User: The target is a tyrosine specific protein phosphatases domain-containing protein from Alphaproteobacteria.

Target sequence: MPSTLYWIDTPDSLRLAIMARPRADDWLEDEIAHWRDSGVGIVVSLLEDEEVEALALQREAGLCADSGIAFHRFPIPDRGLPDDTGQAVRFAAEIASAGKPIAIHCRAGIGRSSLMAAAMLVADGMDPVAALTAIESARGLSIPDTEAQRAWVLALER

Starting minibinder: MSESDKAYLREFFEEQKEHVRQEFKKKKKLTKEKEEKKEELIRLLDEMYQKLLSSDGSPYAVDRIMDKLMKYVPERLEEILR

A model of the two together, with the target as the first chain:
């Protein structure tokens, strides 16, 4: 049973999902096949190096490449913020403009994934409050993890 | 464990239990023994959920156990429904 992709409802052509981290070991190839079958062309991992090791996800990048999925990393501390807001915003804008369906994951697809997803939606022209509403509706849970994370999103400029 | 960690854990175990229930619903005739084994599997999933929810362990260690359950549950279902 593959992990759920939570597609965010947007008024334009941006196709963006958040999700929990893929399951490792015997399941990892199946998870990536599910992304491909769902039309995902870009995966963004927000996991730090220590998390990749702890979750046994070292093969994720290579398996994405083998499946024709562009794989990008942008590490963010768990329950934290990007170190450099400008870098995060530029990265989000670049990925959002690529013209392919995007899936973003952290560990649970709740906190950090919502930050990057919001940055991409805002780069695409959405108001930050509207972005949080759309992400929360798609995820079906309260997002993000912390008030600091929410404030970070609300401070983003279009 | 943060609130989002607890929500994620709950999501996982509810999905596993729902999968078990759906696989049994596909069978039109089940013996009393198979129904009992279904209920045992659901109880085991509930017990593991409660144990992990109260764990002081790393959330990553919990995630690795969840990955192992993804292998165990289908194998057990195949045995029961054979």

Model: All structures and binding outcomes here are computed predictions, and none has been measured.

User: The first round changes binder arginine 10 to glutamine, in helix 1, where it has no lasting contact with the target. What happens?

Model: Predicted binding is essentially unchanged, so the starting sequence remains the working design. Gln10 also stays clear of the target, which probably explains the indifference.

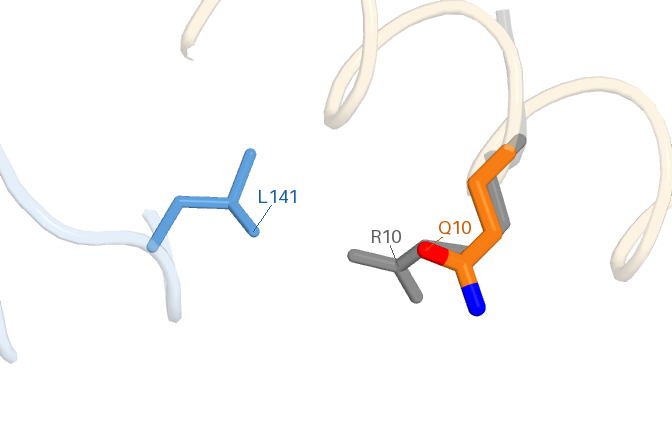
Arginine 10 to glutamine near target Leu141, with the old side chain gray, the new one orange and the target blue. Here and below, any dashes link polar atoms that lie close in one sampled model; the discussion ignores those that don't recur across predictions.

User: Next door, binder Glu11 forms a salt bridge with target Arg139. What about glutamate 11 to tyrosine?

Model: Predicted affinity falls sharply, and the substitution is dropped. No reliable placement emerges for this binder, so its contacts are unknown, though a neutral ring could not replace the charge pairing.

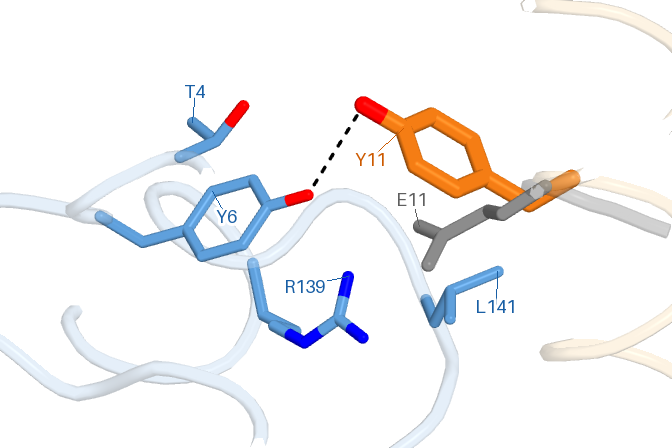
Glutamate 11 to tyrosine, with target Thr4, Tyr6, Arg139 and Leu141.

User: In helix 3, binder Met70 rests against target Met1, Arg23 and Trp27. How does methionine 70 to alanine fare?

Model: It ranks better and becomes the working design. Ala70 still meets Arg23 and Trp27, and the backbone of binder Asp67 gains a hydrogen bond to Trp27. A small side chain may let the helix settle more comfortably here.

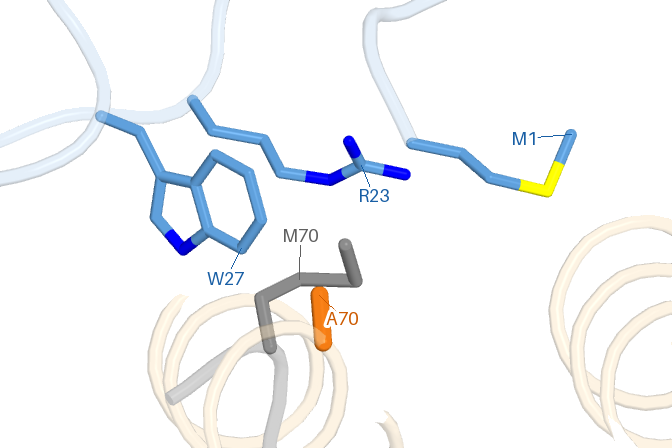
Methionine 70 to alanine, with target Met1, Arg23 and Trp27.

User: And glycine 57 to leucine, in a binder loop that makes no regular target contact?

Model: Predicted affinity rises, and Leu57 joins the working design. It doesn't engage the target either, so contacts don't explain the gain. Replacing flexible glycine might steady the loop before helix 3.

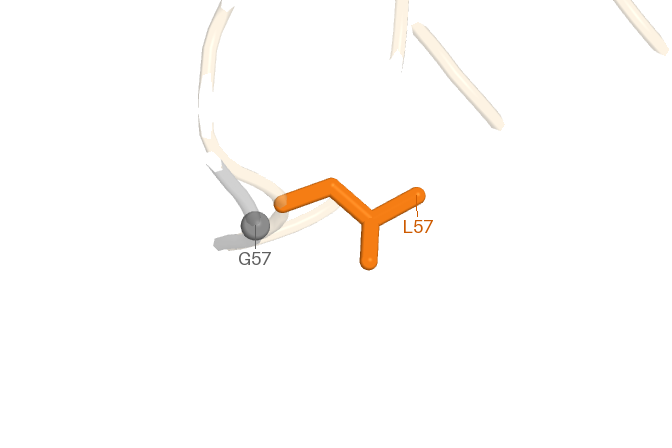
Glycine 57 to leucine, with no target residue close enough to draw.

User: The next round combines aspartate 67 to tyrosine, alanine 70 to isoleucine and lysine 71 to tryptophan. Binder Asp67 pairs with target Arg21, touches Arg23, and hydrogen-bonds to Ala24 and Trp27. Ala70 meets Arg23 and Trp27, while Lys71 pairs with target Asp26.

Model: Predicted binding is greatly reduced, and the set is discarded. Tyr67 keeps the Ala24 bond and lies against Arg23 and Trp27, Ile70 meets Met1, and Trp71 only grazes Trp27. Both salt bridges vanish. The binder repositions, making new contacts with target Arg21 and Asp25 while helix 1 loses Ala108, Ile110 and Leu141. Added bulk and lost charge may both matter, but no single substitution can be blamed.

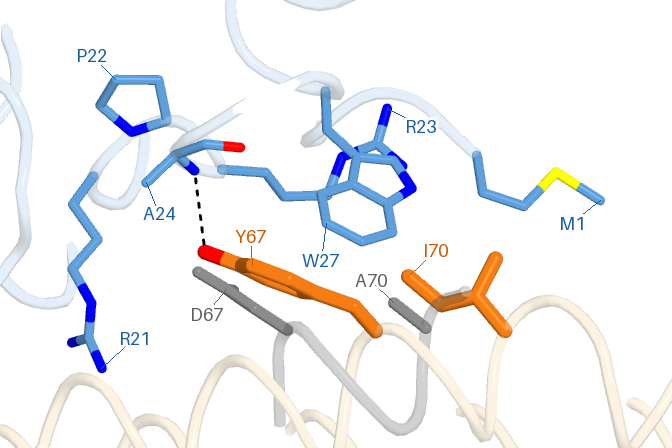
Aspartate 67 to tyrosine and alanine 70 to isoleucine, with target Arg21, Arg23, Ala24 and Trp27 among the residues drawn.

User: Binder Tyr8, in helix 1, sits against target Ala20 and Ala108. What does tyrosine 8 to alanine do?

Model: Predicted affinity decreases, so Tyr8 stays. Ala8 just brushes Ala108. The ring probably fills space beside these small nonpolar residues that a methyl group leaves empty.

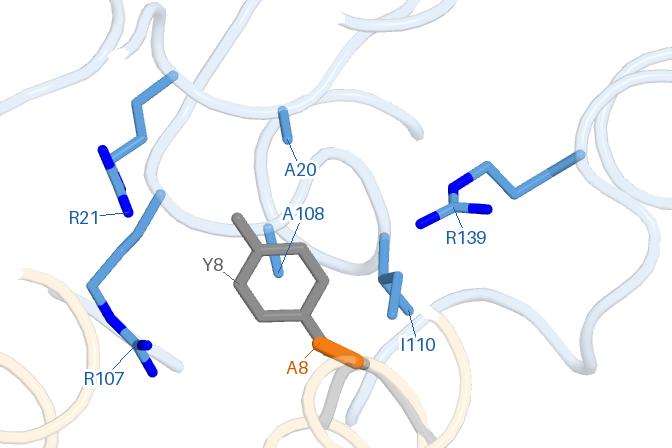
Tyrosine 8 to alanine, with target residues including Ala20, Arg107 and Ala108.

User: In the working design, binder Glu11 hydrogen-bonds to target Tyr6 as well as pairing with Arg139. What about glutamate 11 to histidine?

Model: It ranks far worse and is set aside. His11 makes only glancing contact with both partners, although binder Lys71 gains contact with target Trp27. Histidine and tyrosine both lack the negative charge that complements Arg139, a likely reason for both results.

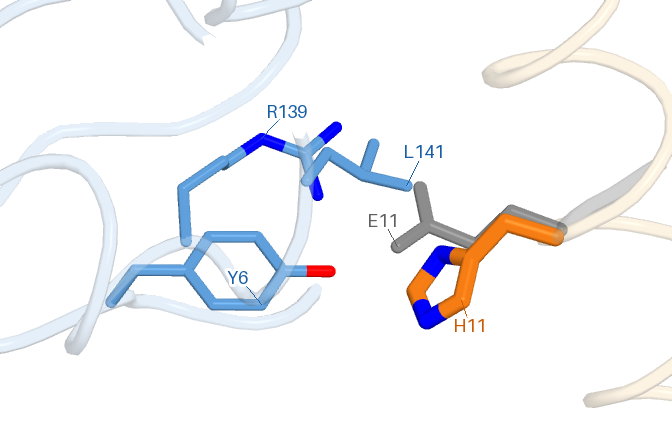
Glutamate 11 to histidine, with target Tyr6, Arg139 and Leu141.

User: Binder Asp5, early in helix 1, forms a salt bridge with target Arg107. What follows from aspartate 5 to asparagine?

Model: Predicted affinity falls steeply, and Asp5 is retained. The binder sits differently, with Asn5 now against target Trp27 and hydrogen-bonded to the Ala24 backbone. Binder Glu11 loses its bond to Tyr6, and Lys71 its bridge to Asp26. Since asparagine is nearly the same size, the charge seems to be what anchors this end.

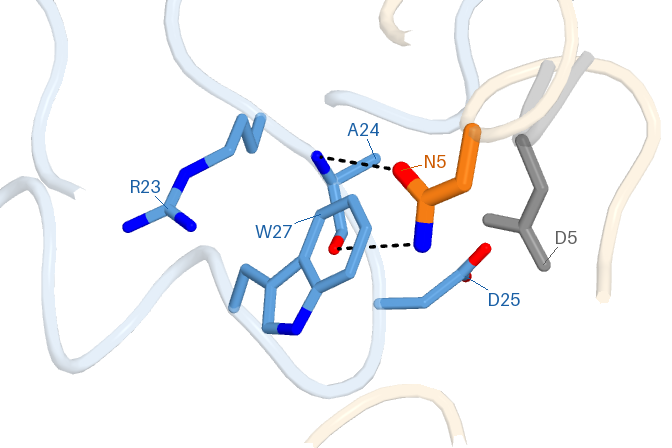
Aspartate 5 to asparagine, with the old binder laid onto the new pose beside target Arg23, Ala24, Asp25 and Trp27.

User: Now take alanine 7 to tyrosine, glutamate 11 to glycine and arginine 64 to alanine together. Binder Ala7 touches target Leu141, Glu11 engages Tyr6 and Arg139, and Arg64, in helix 3, currently just skims Ala54.

Model: The combination ranks far worse, and none of it carries forward. Tyr7 still touches Leu141, but Gly11 and Ala64 hold no contacts. Losing Glu11 is a plausible cause given the earlier rounds, though the other substitutions may contribute.

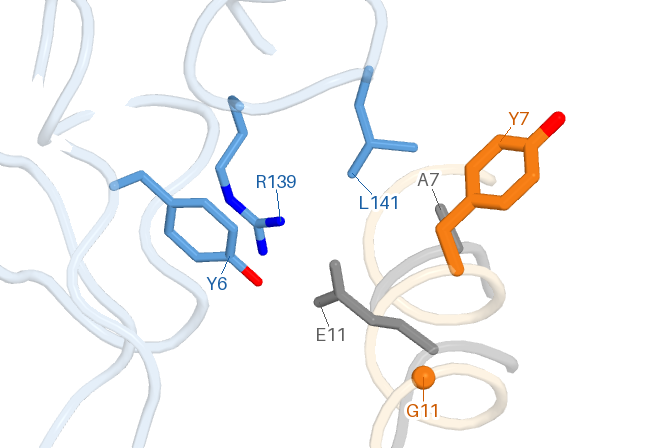
Alanine 7 to tyrosine and glutamate 11 to glycine, with target Tyr6, Arg139 and Leu141.

User: What about tyrosine 8 to alanine with lysine 71 to aspartate and arginine 76 to glutamine? Binder Tyr8 covers target Ala20 and Ala108, Lys71 pairs with Asp26, and Arg76, in helix 3, has no regular partner.

Model: Predicted binding is reduced, so the working design stands. Ala8 hardly reaches Ala108, Gln76 stays free, and Asp71 hydrogen-bonds to target Trp27 while sitting near the likewise negative Asp26. Binder Glu11 also loses its bond to Tyr6. Removing Tyr8 is unfavorable alone and could account for the decline.

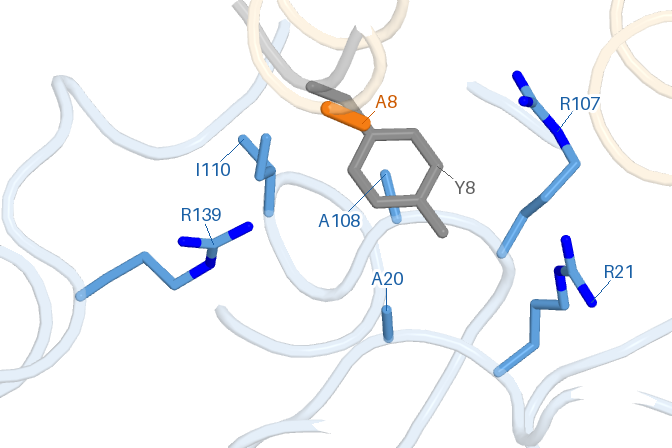
Tyrosine 8 to alanine, with surrounding target residues including Ala20, Ala108 and Ile110.

User: Binder Ala70 lies against target Arg23 and Trp27. How does alanine 70 to tyrosine compare?

Model: It ranks worse, and alanine stays. Tyr70 meets the same residues, so the ring adds no new partner. With alanine also outranking methionine, this spot appears to prefer little bulk.

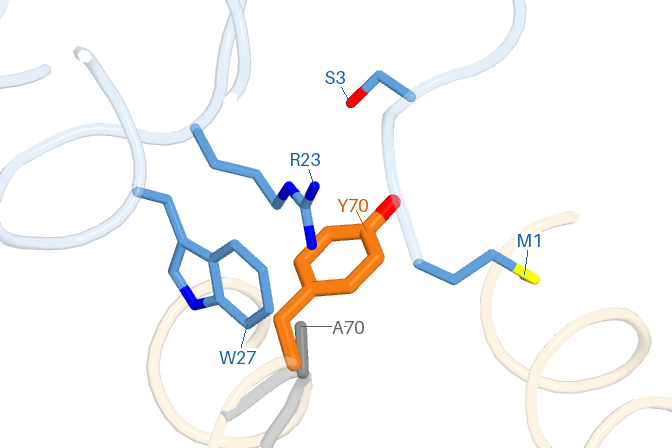
Alanine 70 to tyrosine, with target Met1, Ser3, Arg23 and Trp27.

User: Another round joins glutamate 3 to arginine, proline 59 to valine and lysine 71 to threonine. Binder Glu3, in helix 1, has no stable contact. Pro59, in helix 3, touches target Arg107, and Lys71 pairs with Asp26.

Model: Predicted affinity increases, and all three enter the working design. Arg3 lies against target Ser142 and hydrogen-bonds to the backbone of Ser142 and Pro144. Val59 keeps the Arg107 contact, while Thr71 trades the salt bridge for a hydrogen bond to Trp27. Arginine's reach and hydrogen-bond donors suit an exposed loop backbone, but the gain can be credited only to the set.

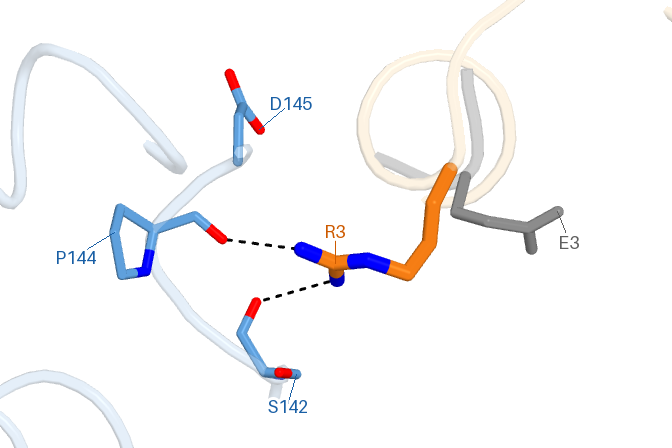
Glutamate 3 to arginine, with target Ser142, Pro144 and Asp145.

User: Binder Asp5 still pairs with target Arg107. What happens with aspartate 5 to threonine?

Model: Predicted binding is severely reduced, and the substitution is rejected. The binder's position is too uncertain to read contacts from. Threonine, like asparagine, is polar but neutral, again suggesting that Arg107 needs a charged partner here.

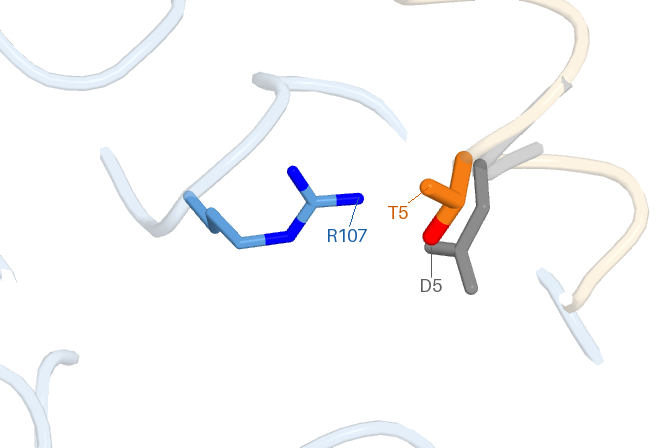
Aspartate 5 to threonine, with the variant laid onto the earlier design's pose beside target Arg107.

User: Binder Thr71 hydrogen-bonds to target Trp27. And threonine 71 to aspartate?

Model: Predicted affinity holds about level, and Thr71 is kept. Asp71 preserves the hydrogen bond, and its closeness to negative target Asp26 brings no evident net cost. That also points away from Asp71 as the cause of the earlier combined loss.

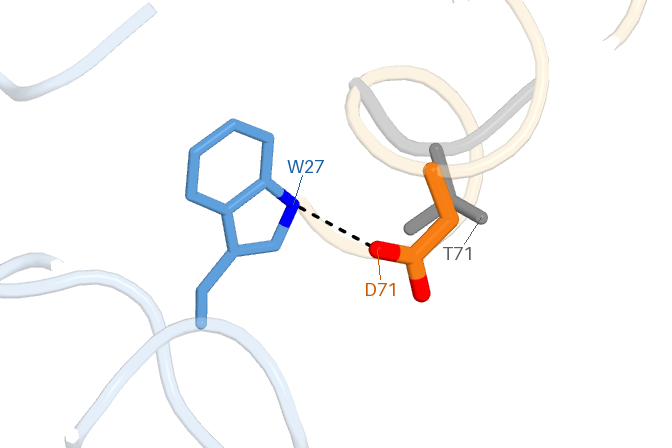
Threonine 71 to aspartate, with target Trp27.

User: Binder Asp67 pairs with target Arg21, touches Arg23 and hydrogen-bonds to the Ala24 backbone. What does aspartate 67 to tryptophan do?

Model: Predicted affinity falls, so Asp67 remains. Trp67 spreads over Arg23, Ala24 and Trp27 but forms neither polar link. Elsewhere, binder Tyr8 swaps target Ala108 for Arg21, Val59 swaps Arg107 for Leu55, His19 loses Met1, and Tyr60 gains a bond to Asp25. As with tyrosine here, aromatic surface seems a poor substitute for a compact acid facing Arg21.

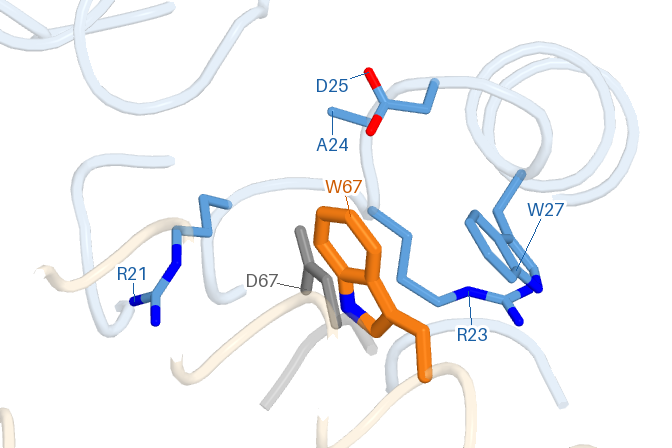
Aspartate 67 to tryptophan, with target Arg21, Arg23, Ala24, Asp25 and Trp27.

User: In the binder's opening loop, Ser2 touches and hydrogen-bonds to target Arg79. How about serine 2 to asparagine?

Model: Predicted binding is much the same, and Ser2 stays. Asn2 touches Arg79 without the hydrogen bond, suggesting that this bond contributes little.

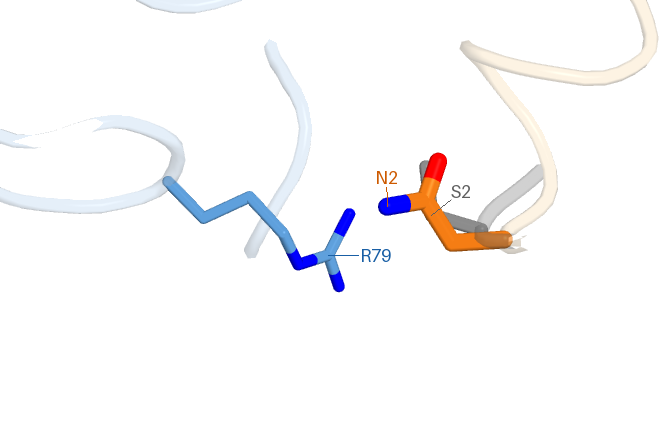
Serine 2 to asparagine, with target Arg79.

User: Which design is best overall?

Model: The working design carrying Arg3, Leu57, Val59, Ala70 and Thr71 ranks far better than the start, with a confidently predicted interface.

Final sequence: MSRSDKAYLREFFEEQKEHVRQEFKKKKKLTKEKEEKKEELIRLLDEMYQKLLSSDLSVYAVDRIMDKLATYVPERLEEILR

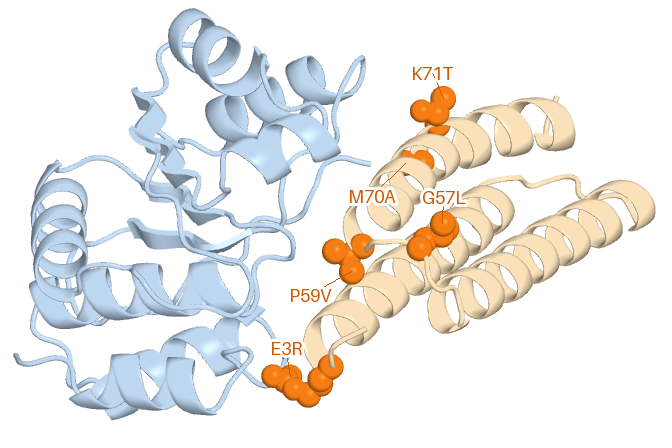
The whole final complex, with the target pale blue, the binder pale orange and side chains that differ from the start as orange spheres.

User: What does this target want from a binder?

Model: Above all, the predictions favor acids facing its arginines: binder Asp5 against Arg107, Glu11 against Arg139, and Asp67 against Arg21. They also favor a large side chain like Tyr8 over target Ala20 and Ala108, and a small one at binder position 70 beside Arg23 and Trp27. At position 71, threonine or aspartate can hydrogen-bond to Trp27. Leu57 helps without direct contact, while Arg3, Val59 and Thr71 are supported as a group.

Binder Ser4, Tyr60 and Asp63 also carry the modelled interface, though they are never varied. Ser4 hydrogen-bonds to target Asp145, Tyr60 hydrogen-bonds to Glu51 and lies against Ala54 and Leu55, and Asp63 bridges Arg21 and Arg107.

The predictions argue against neutralizing the acids at binder positions 5 and 11, shrinking Tyr8 to alanine, or placing bulky rings at 67 or 70.